Q: What is the starting design, and how does it sit on its target?

The target, a VRR-NUC domain containing protein: MAQTPEGKIKDGVKKVLKARGIWFYMPVAGPFSAHGIPDFVCIWDGKFLGIETKAKGKIGNLTPNQERVIKEINEHGGIAIVVDDPKTVEEFLNG

The starting minibinder, 82 residues long: SEDEPVSDEEYDRYRSELFRLLLKIQAAPGPSEEMLIAALEAMARGLGGDPGDDDDPEFFVVTPEQIQAARDLIEEILAEAS

In silico complex, binder last:
Amino acid sequence: MAQTPEGKIKDGVKKVLKARGIWFYMPVAGPFSAHGIPDFVCIWDGKFLGIETKAKGKIGNLTPNQERVIKEINEHGGIAIVVDDPKTVEEFLNG
Amino acid sequence: SEDEPVSDEEYDRYRSELFRLLLKIQAAPGPSEEMLIAALEAMARGLGGDPGDDDDPEFFVVTPEQIQAARDLIEEILAEAS
């Protein structure tokens, strides 16, 4: 079965995180999950880092729950980003 | 009951609740990186995951007792960070 566009981006992000030695966990999604938790949950620079992945060109396709969780992460001293390109994560980690 | 697997809906609810506790730890005064990692590991194990190596983590059967154990540990970490 061919890889989906978002799955391709997700695989690329995994490779970037592994190459940089970033601790991460991908929460398992269930059917009808609408809670908005990011696809990647990481610890970086002593902080919680959430990465939500989207297919290329689809960054604006956030659900209301995803938007809420991203805001909550940032408000609690963590970092949440939305990406449609693994290079965006690499550039972020480079500073 | 406590030995039976949680439903998909219950699993998603518990995941959201544990994640909210992690956010509280993040907001607490000066949590150590070790505390954050320990809390994330507790969440991952309680939800049947394998933290830090994700290629295709096997989905373990998750019971309410396992979830409660993870919650208790995360709440203990939150108390220490507070």

A: Its first helix lies along target Ile37, Val69, Ile73 and His76, its second covers target Trp23, Tyr25 and Ile43, and the following loop pairs backbones with target Phe24. All structures and outcomes here are computed, so however believable an effect on binding seems, it has not been measured.

Q: Each step mutates the incumbent, the best binder so far. What does D54N do? Loop residue Asp54 forms a salt bridge with target Lys18.

A: The ranking holds level, and the starting design stays. Asn54 finds no lasting partner, which suggests this bridge contributes little.

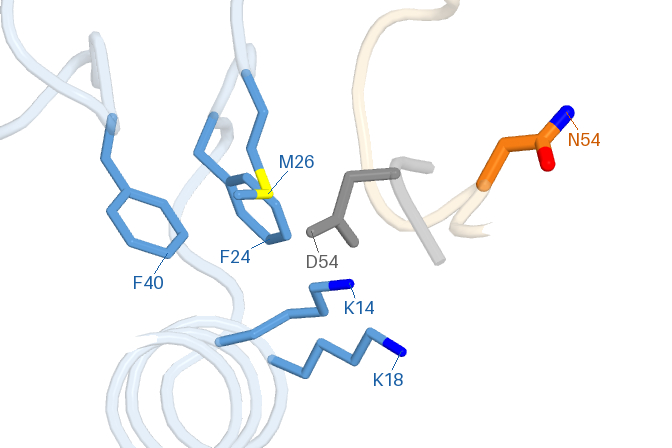
D54N near target Lys14, Lys18 and Phe24, with the old side chain gray, the new one orange and target residues blue. In every panel, a dashed line is a polar contact in that particular model; the text counts only contacts that most of the models share.

Q: And F59W, where the loop's Phe59 rests against target Val28?

A: Predicted binding is essentially unchanged, so the incumbent stands. The larger ring loses that contact, apparently at little cost.

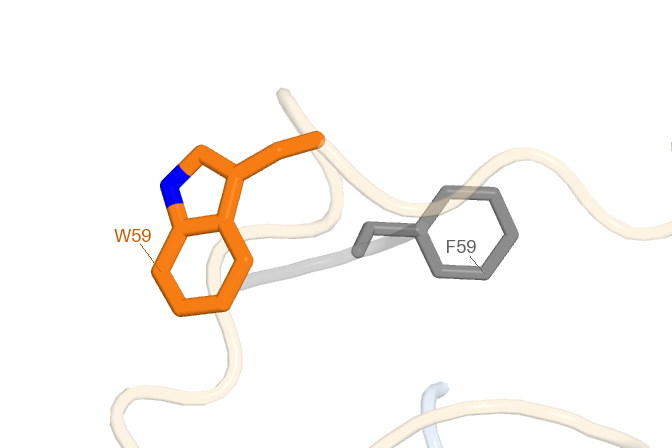
F59W, with the old binder laid onto the new pose and no target residue close enough to draw.

Q: What about R15K with L47I? Arg15, in the first helix, touches target Ile37 and hydrogen-bonds to Val28's backbone; Leu47, in the second, grazes target Tyr25.

A: The pair ranks about the same and is dropped. Lys15 keeps both contacts and adds a hydrogen bond to target Ser33, while Ile47 stays peripheral. Both swaps largely preserve the chemistry.

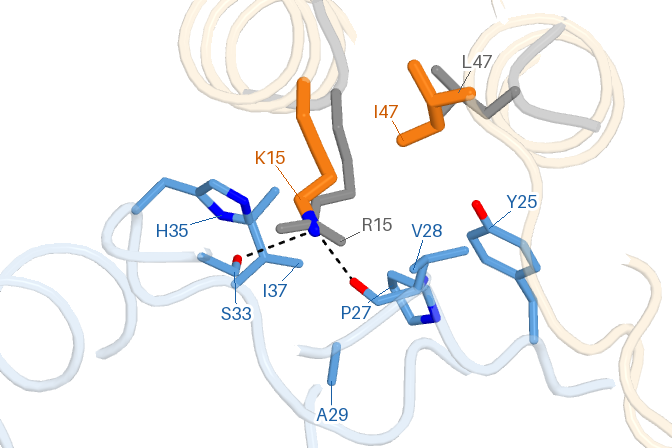
R15K and L47I among target Tyr25, Val28, Ser33 and Ile37.

Q: What if R15E accompanies Q26N? Gln26, in the first helix, hydrogen-bonds to target Phe48's backbone and touches Phe48, Gly77 and Gly78.

A: The modelled interface improves, making this the incumbent. Glu15 still touches target Ile37 and now hydrogen-bonds to Tyr25. Asn26 bonds to the backbones of both target Phe48 and His76. The shorter amide may fit that spot better, though either mutation could be responsible.

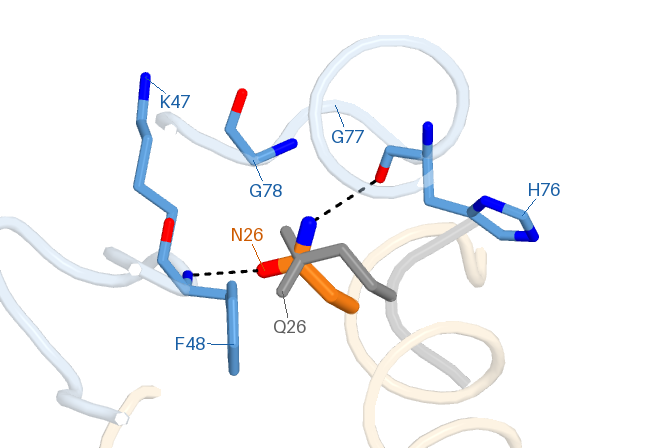
Q26N beside target Phe48, His76, Gly77 and Gly78.

Q: How does P51L fare? Pro51, in the loop, leans on target Trp23.

A: It is predicted to strengthen binding and is kept. Leu51 reaches both target Trp23 and Tyr25, and binder Gly48 gains a backbone hydrogen bond to Tyr25. Leucine probably covers these aromatic rings more fully, and replacing proline may let the loop settle.

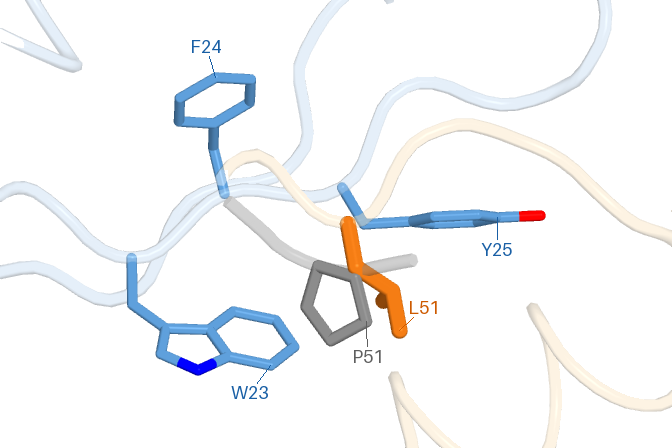
P51L against target Trp23, Phe24 and Tyr25.

Q: What of D8P with D55A? In the incumbent, the first helix's Asp8 touches target Phe32, and the loop's Asp55 pairs with target Lys18.

A: This ranks lower and is discarded. Pro8 still meets Phe32, but Ala55 cannot form the salt bridge. Proline may disturb the helix, or the missing charge may matter; the two are not separated.

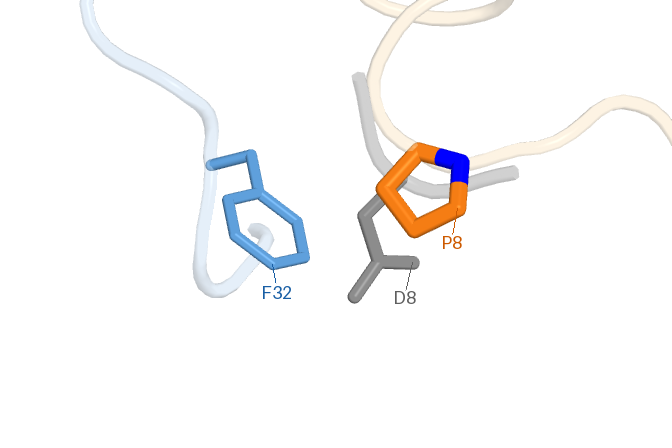
D8P next to target Phe32.

Q: And A44K with G49Y? Ala44, in the second helix, sits against target Tyr25, while loop residue Gly49 skims target Tyr25 through Val28.

A: The modelled interface deteriorates sharply, so neither is retained. Tyr49 contacts target Tyr25 and Val28 and bonds to the Met26 and Val28 backbones, but Lys44 leaves Tyr25 and only brushes Trp23. Binder Leu36 and Leu40 lose target Phe48. Added bulk plausibly displaces the helix.

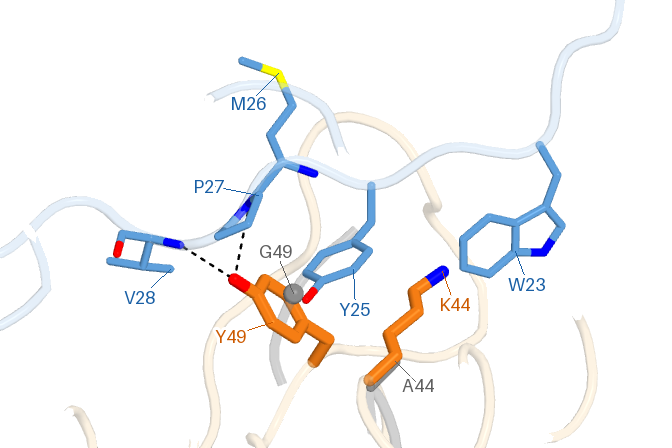
G49Y and A44K near target Trp23, Tyr25, Met26 and Val28, with the old binder laid onto the new pose.

Q: What happens with L40I and E65K? Leu40, in the second helix, contacts target Trp23, Tyr25, Val41, Ile43 and Phe48; Glu65, in the third, has no stable partner on the target.

A: Together they are expected to enhance affinity, and both carry forward. Ile40 keeps all those contacts except Phe48, which binder Phe19 and Leu23 now reach. Lys65 stays clear of the target. Repacking of the hydrophobic center may help, but the contacts do not settle the cause.

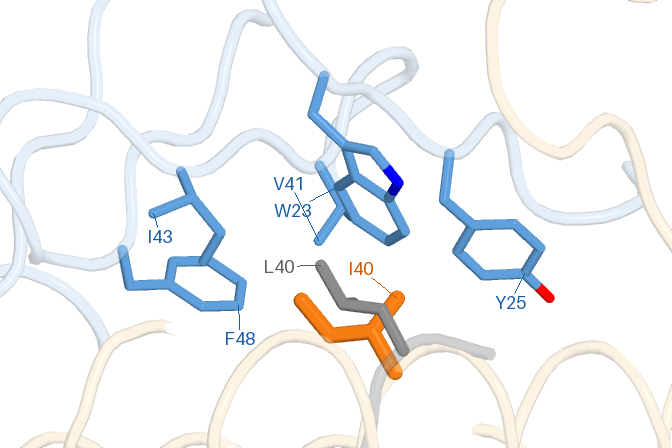
L40I amid target Trp23, Tyr25, Val41, Ile43 and Phe48.

Q: How about D12E with G48R? Asp12, in the first helix, hydrogen-bonds to target Ser33, and Gly48 has its backbone bond to target Tyr25.

A: They rank far lower and are set aside. Glu12 shifts to target Pro31, Phe32 and His35. Arg48 loses the Tyr25 bond, and binder Asp50 and Leu51 slip off target Met26 and Trp23, respectively. The loop may need glycine's flexibility, though Glu12 could contribute.

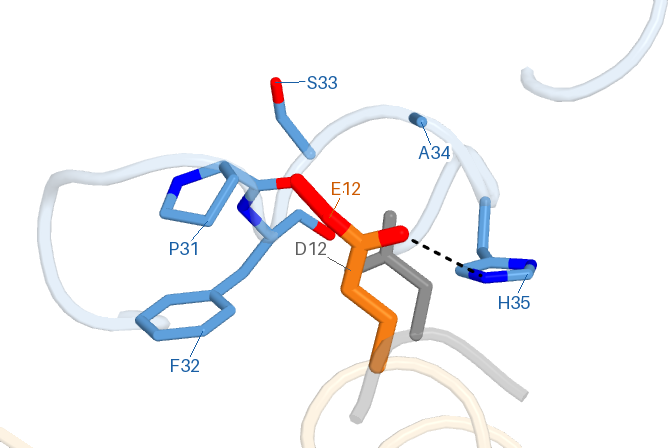
D12E by target Pro31, Phe32, Ser33 and His35.

Q: And E15H with L36W? Glu15 now lies against target His35 and Ile37, and the second helix's Leu36 against target Ile43.

A: This is predicted to weaken binding greatly, leaving the incumbent in place. His15 adds target Pro27 and Trp36 adds target Phe48, while binder Glu33 loses Ile43. The extra contacts do not explain the drop; tryptophan may be too bulky here.

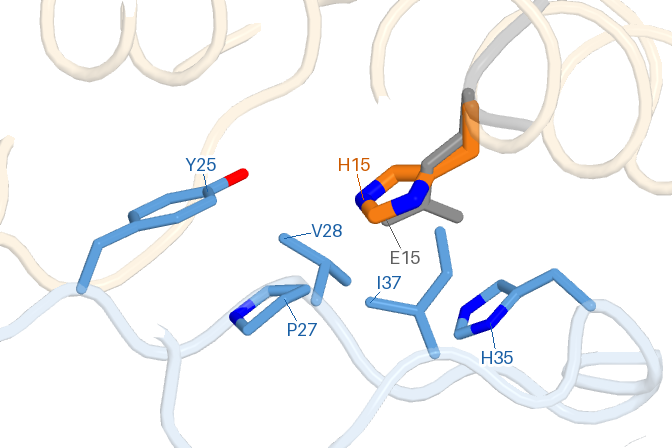
E15H near target Pro27, His35 and Ile37.

Q: What do S16L and I37R bring? Ser16, in the first helix, hardly reaches target His35 and Ile37; the binder's own Ile37, in the second, touches target Trp23.

A: The design ranks higher and becomes the incumbent. Leu16 settles onto target Ile37, Arg37 keeps Trp23, and binder Glu15 gains a hydrogen bond to target His35. Leucine likely buries more nonpolar surface, and arginine suits an aromatic neighbor, but neither is isolated.

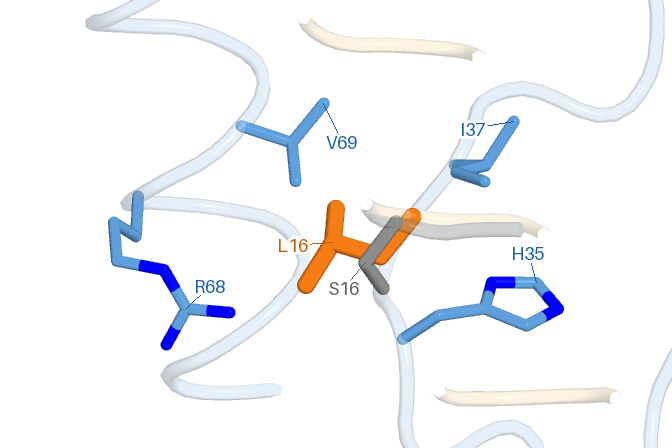
S16L among target His35, Ile37, Arg68 and Val69.

Q: What about E41R with L47R, both in the second helix? Glu41 touches target Trp23, and Leu47 lightly brushes target Tyr25 and Val28.

A: A large reduction in affinity is expected, so both are dropped. Arg41 keeps Trp23, and Arg47 touches target Val28 and bonds to its backbone. Binder Tyr11, Leu16 and Phe19 each lose a contact, hinting that the first helix is dislodged.

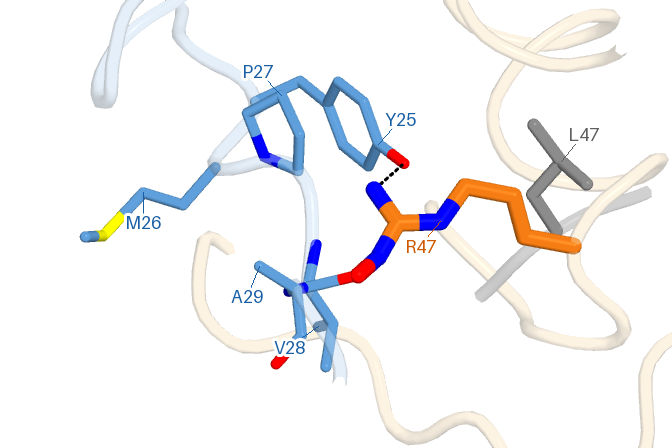
L47R beside target Tyr25, Pro27 and Val28.

Q: And E33A with D56E? Glu33, in the second helix, touches target Ile43; the loop's Asp56 makes no regular contact.

A: The modelled interface is about as good as before, and the incumbent remains. Ala33 just grazes Ile43, and Glu56 stays free. Binder Asp55 loses its bridge to target Lys18, again suggesting that this pairing is dispensable.

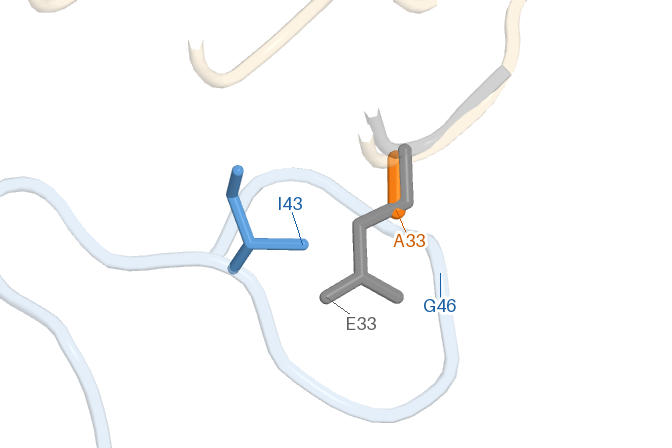
E33A near target Ile43 and Gly46.

Q: What if V6L, at a loop position free of the target, joins L47R, where leucine skims target Tyr25 and Val28?

A: The pair ranks much lower and is not kept. Leu6 remains unengaged, and Arg47 again bonds to target Val28's backbone. Binder Tyr11 loses Val28 and binder Met43 loses target Tyr25, so arginine may be crowding its neighbors.

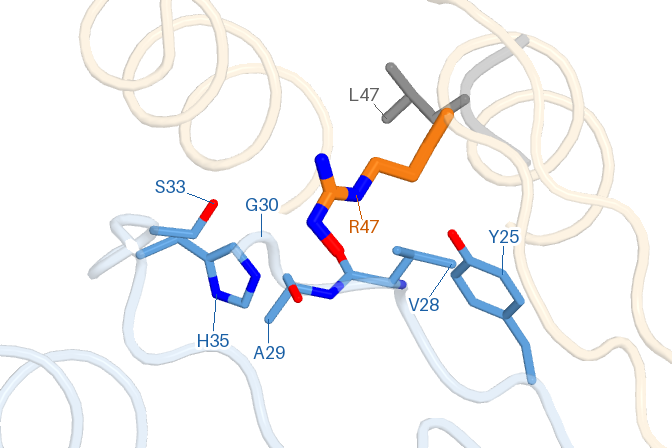
L47R with target Tyr25, Val28 and Ser33.

Q: And L47R with L22V? Leu22, in the first helix, rests on target Phe48.

A: Predicted binding weakens markedly, and the incumbent holds. Val22 retains Phe48. Arg47 hydrogen-bonds to target Tyr25, while binder Gly48 loses its own bond there. Three large drops with different partners point to Arg47, perhaps too long and charged for a spot that tolerates leucine or isoleucine.

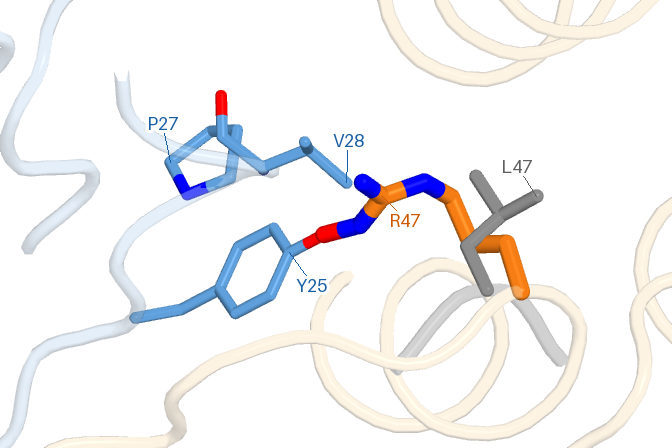
L47R alongside target Tyr25, Pro27 and Val28.

Q: How does K24E do with E41R? Lys24, in the first helix, only just meets target His76, and Glu41 touches target Trp23.

A: No real change in affinity is expected, and neither is adopted. Glu24 and Arg41 merely brush those same partners. These edge positions seem tolerant of charge, which further implicates Arg47 in the earlier pairing.

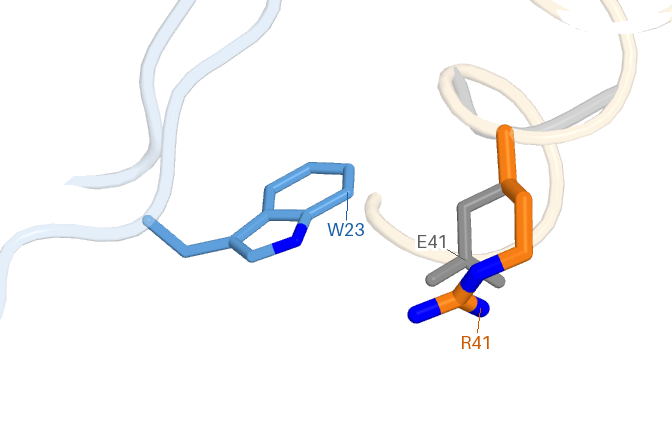
E41R next to target Trp23.

Q: And R37K with L51A? Arg37 touches target Trp23, and Leu51 covers target Trp23 and Tyr25.

A: The modelled interface deteriorates, so the incumbent stays. Lys37 keeps Trp23 and adds target Ile43, but Ala51 scarcely reaches either ring. Lost cover is the likelier cause, consistent with the gain from P51L.

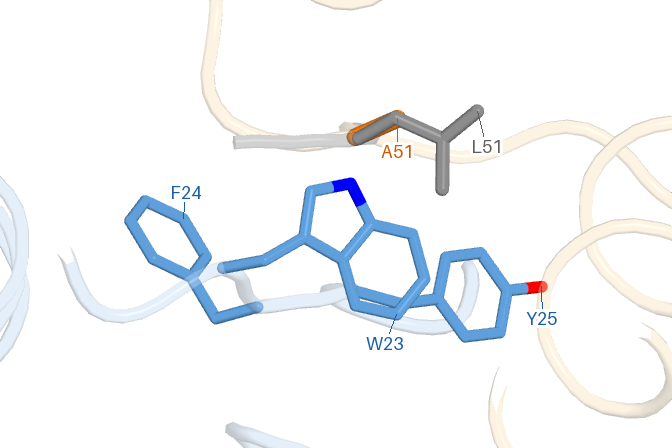
L51A by target Trp23, Phe24 and Tyr25.

Q: Which design is best overall?

A: The one carrying R15E, S16L, Q26N, I37R, L40I, P51L and E65K. It ranks far higher than the start, with a confidently predicted interface.

Its sequence: SEDEPVSDEEYDRYELELFRLLLKINAAPGPSEEMLRAAIEAMARGLGGDLGDDDDPEFFVVTPKQIQAARDLIEEILAEAS

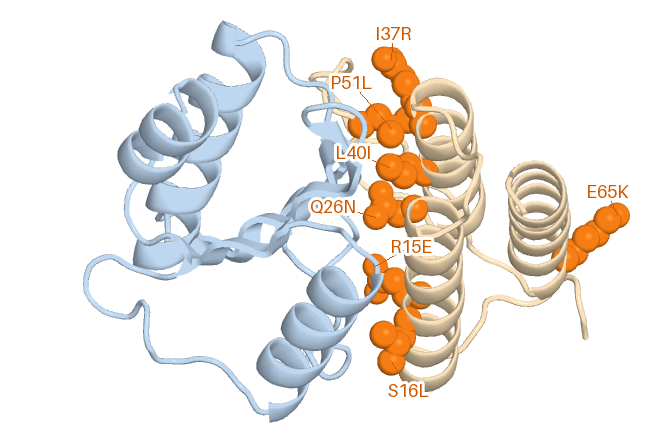
The final complex, target pale blue and binder pale orange, with side chains that differ from the start as orange spheres.

Q: What does this target want from a binder?

A: The predictions favor a hydrophobic center. Binder Leu16, Phe19, Leu22 and Leu23 cover the surface around target Ile37, Phe48 and Ile73, while binder Leu36, Ile40, Met43, Ala44 and Leu51 cover target Trp23, Tyr25 and Ile43. Leucine at 51 has the clearest individual support.

Polar contacts frame that center: binder Glu15 with target His35, Arg20 with target Glu72, and Asn26 with the target's Phe48 and His76 backbones. The binder loop bonds to target Tyr25 through Gly48, and to the Met26 and Phe24 backbones through Asp50 and Gly52. Salt bridges to target Lys18 appear optional.

The predictions disfavor arginine at binder position 47 most consistently. On evidence from paired mutations only, they also argue against bulk at 36, 44, 48 and 49, proline at 8 and alanine at 51. An added hydrogen bond seems worth little when it unseats the packing nearby.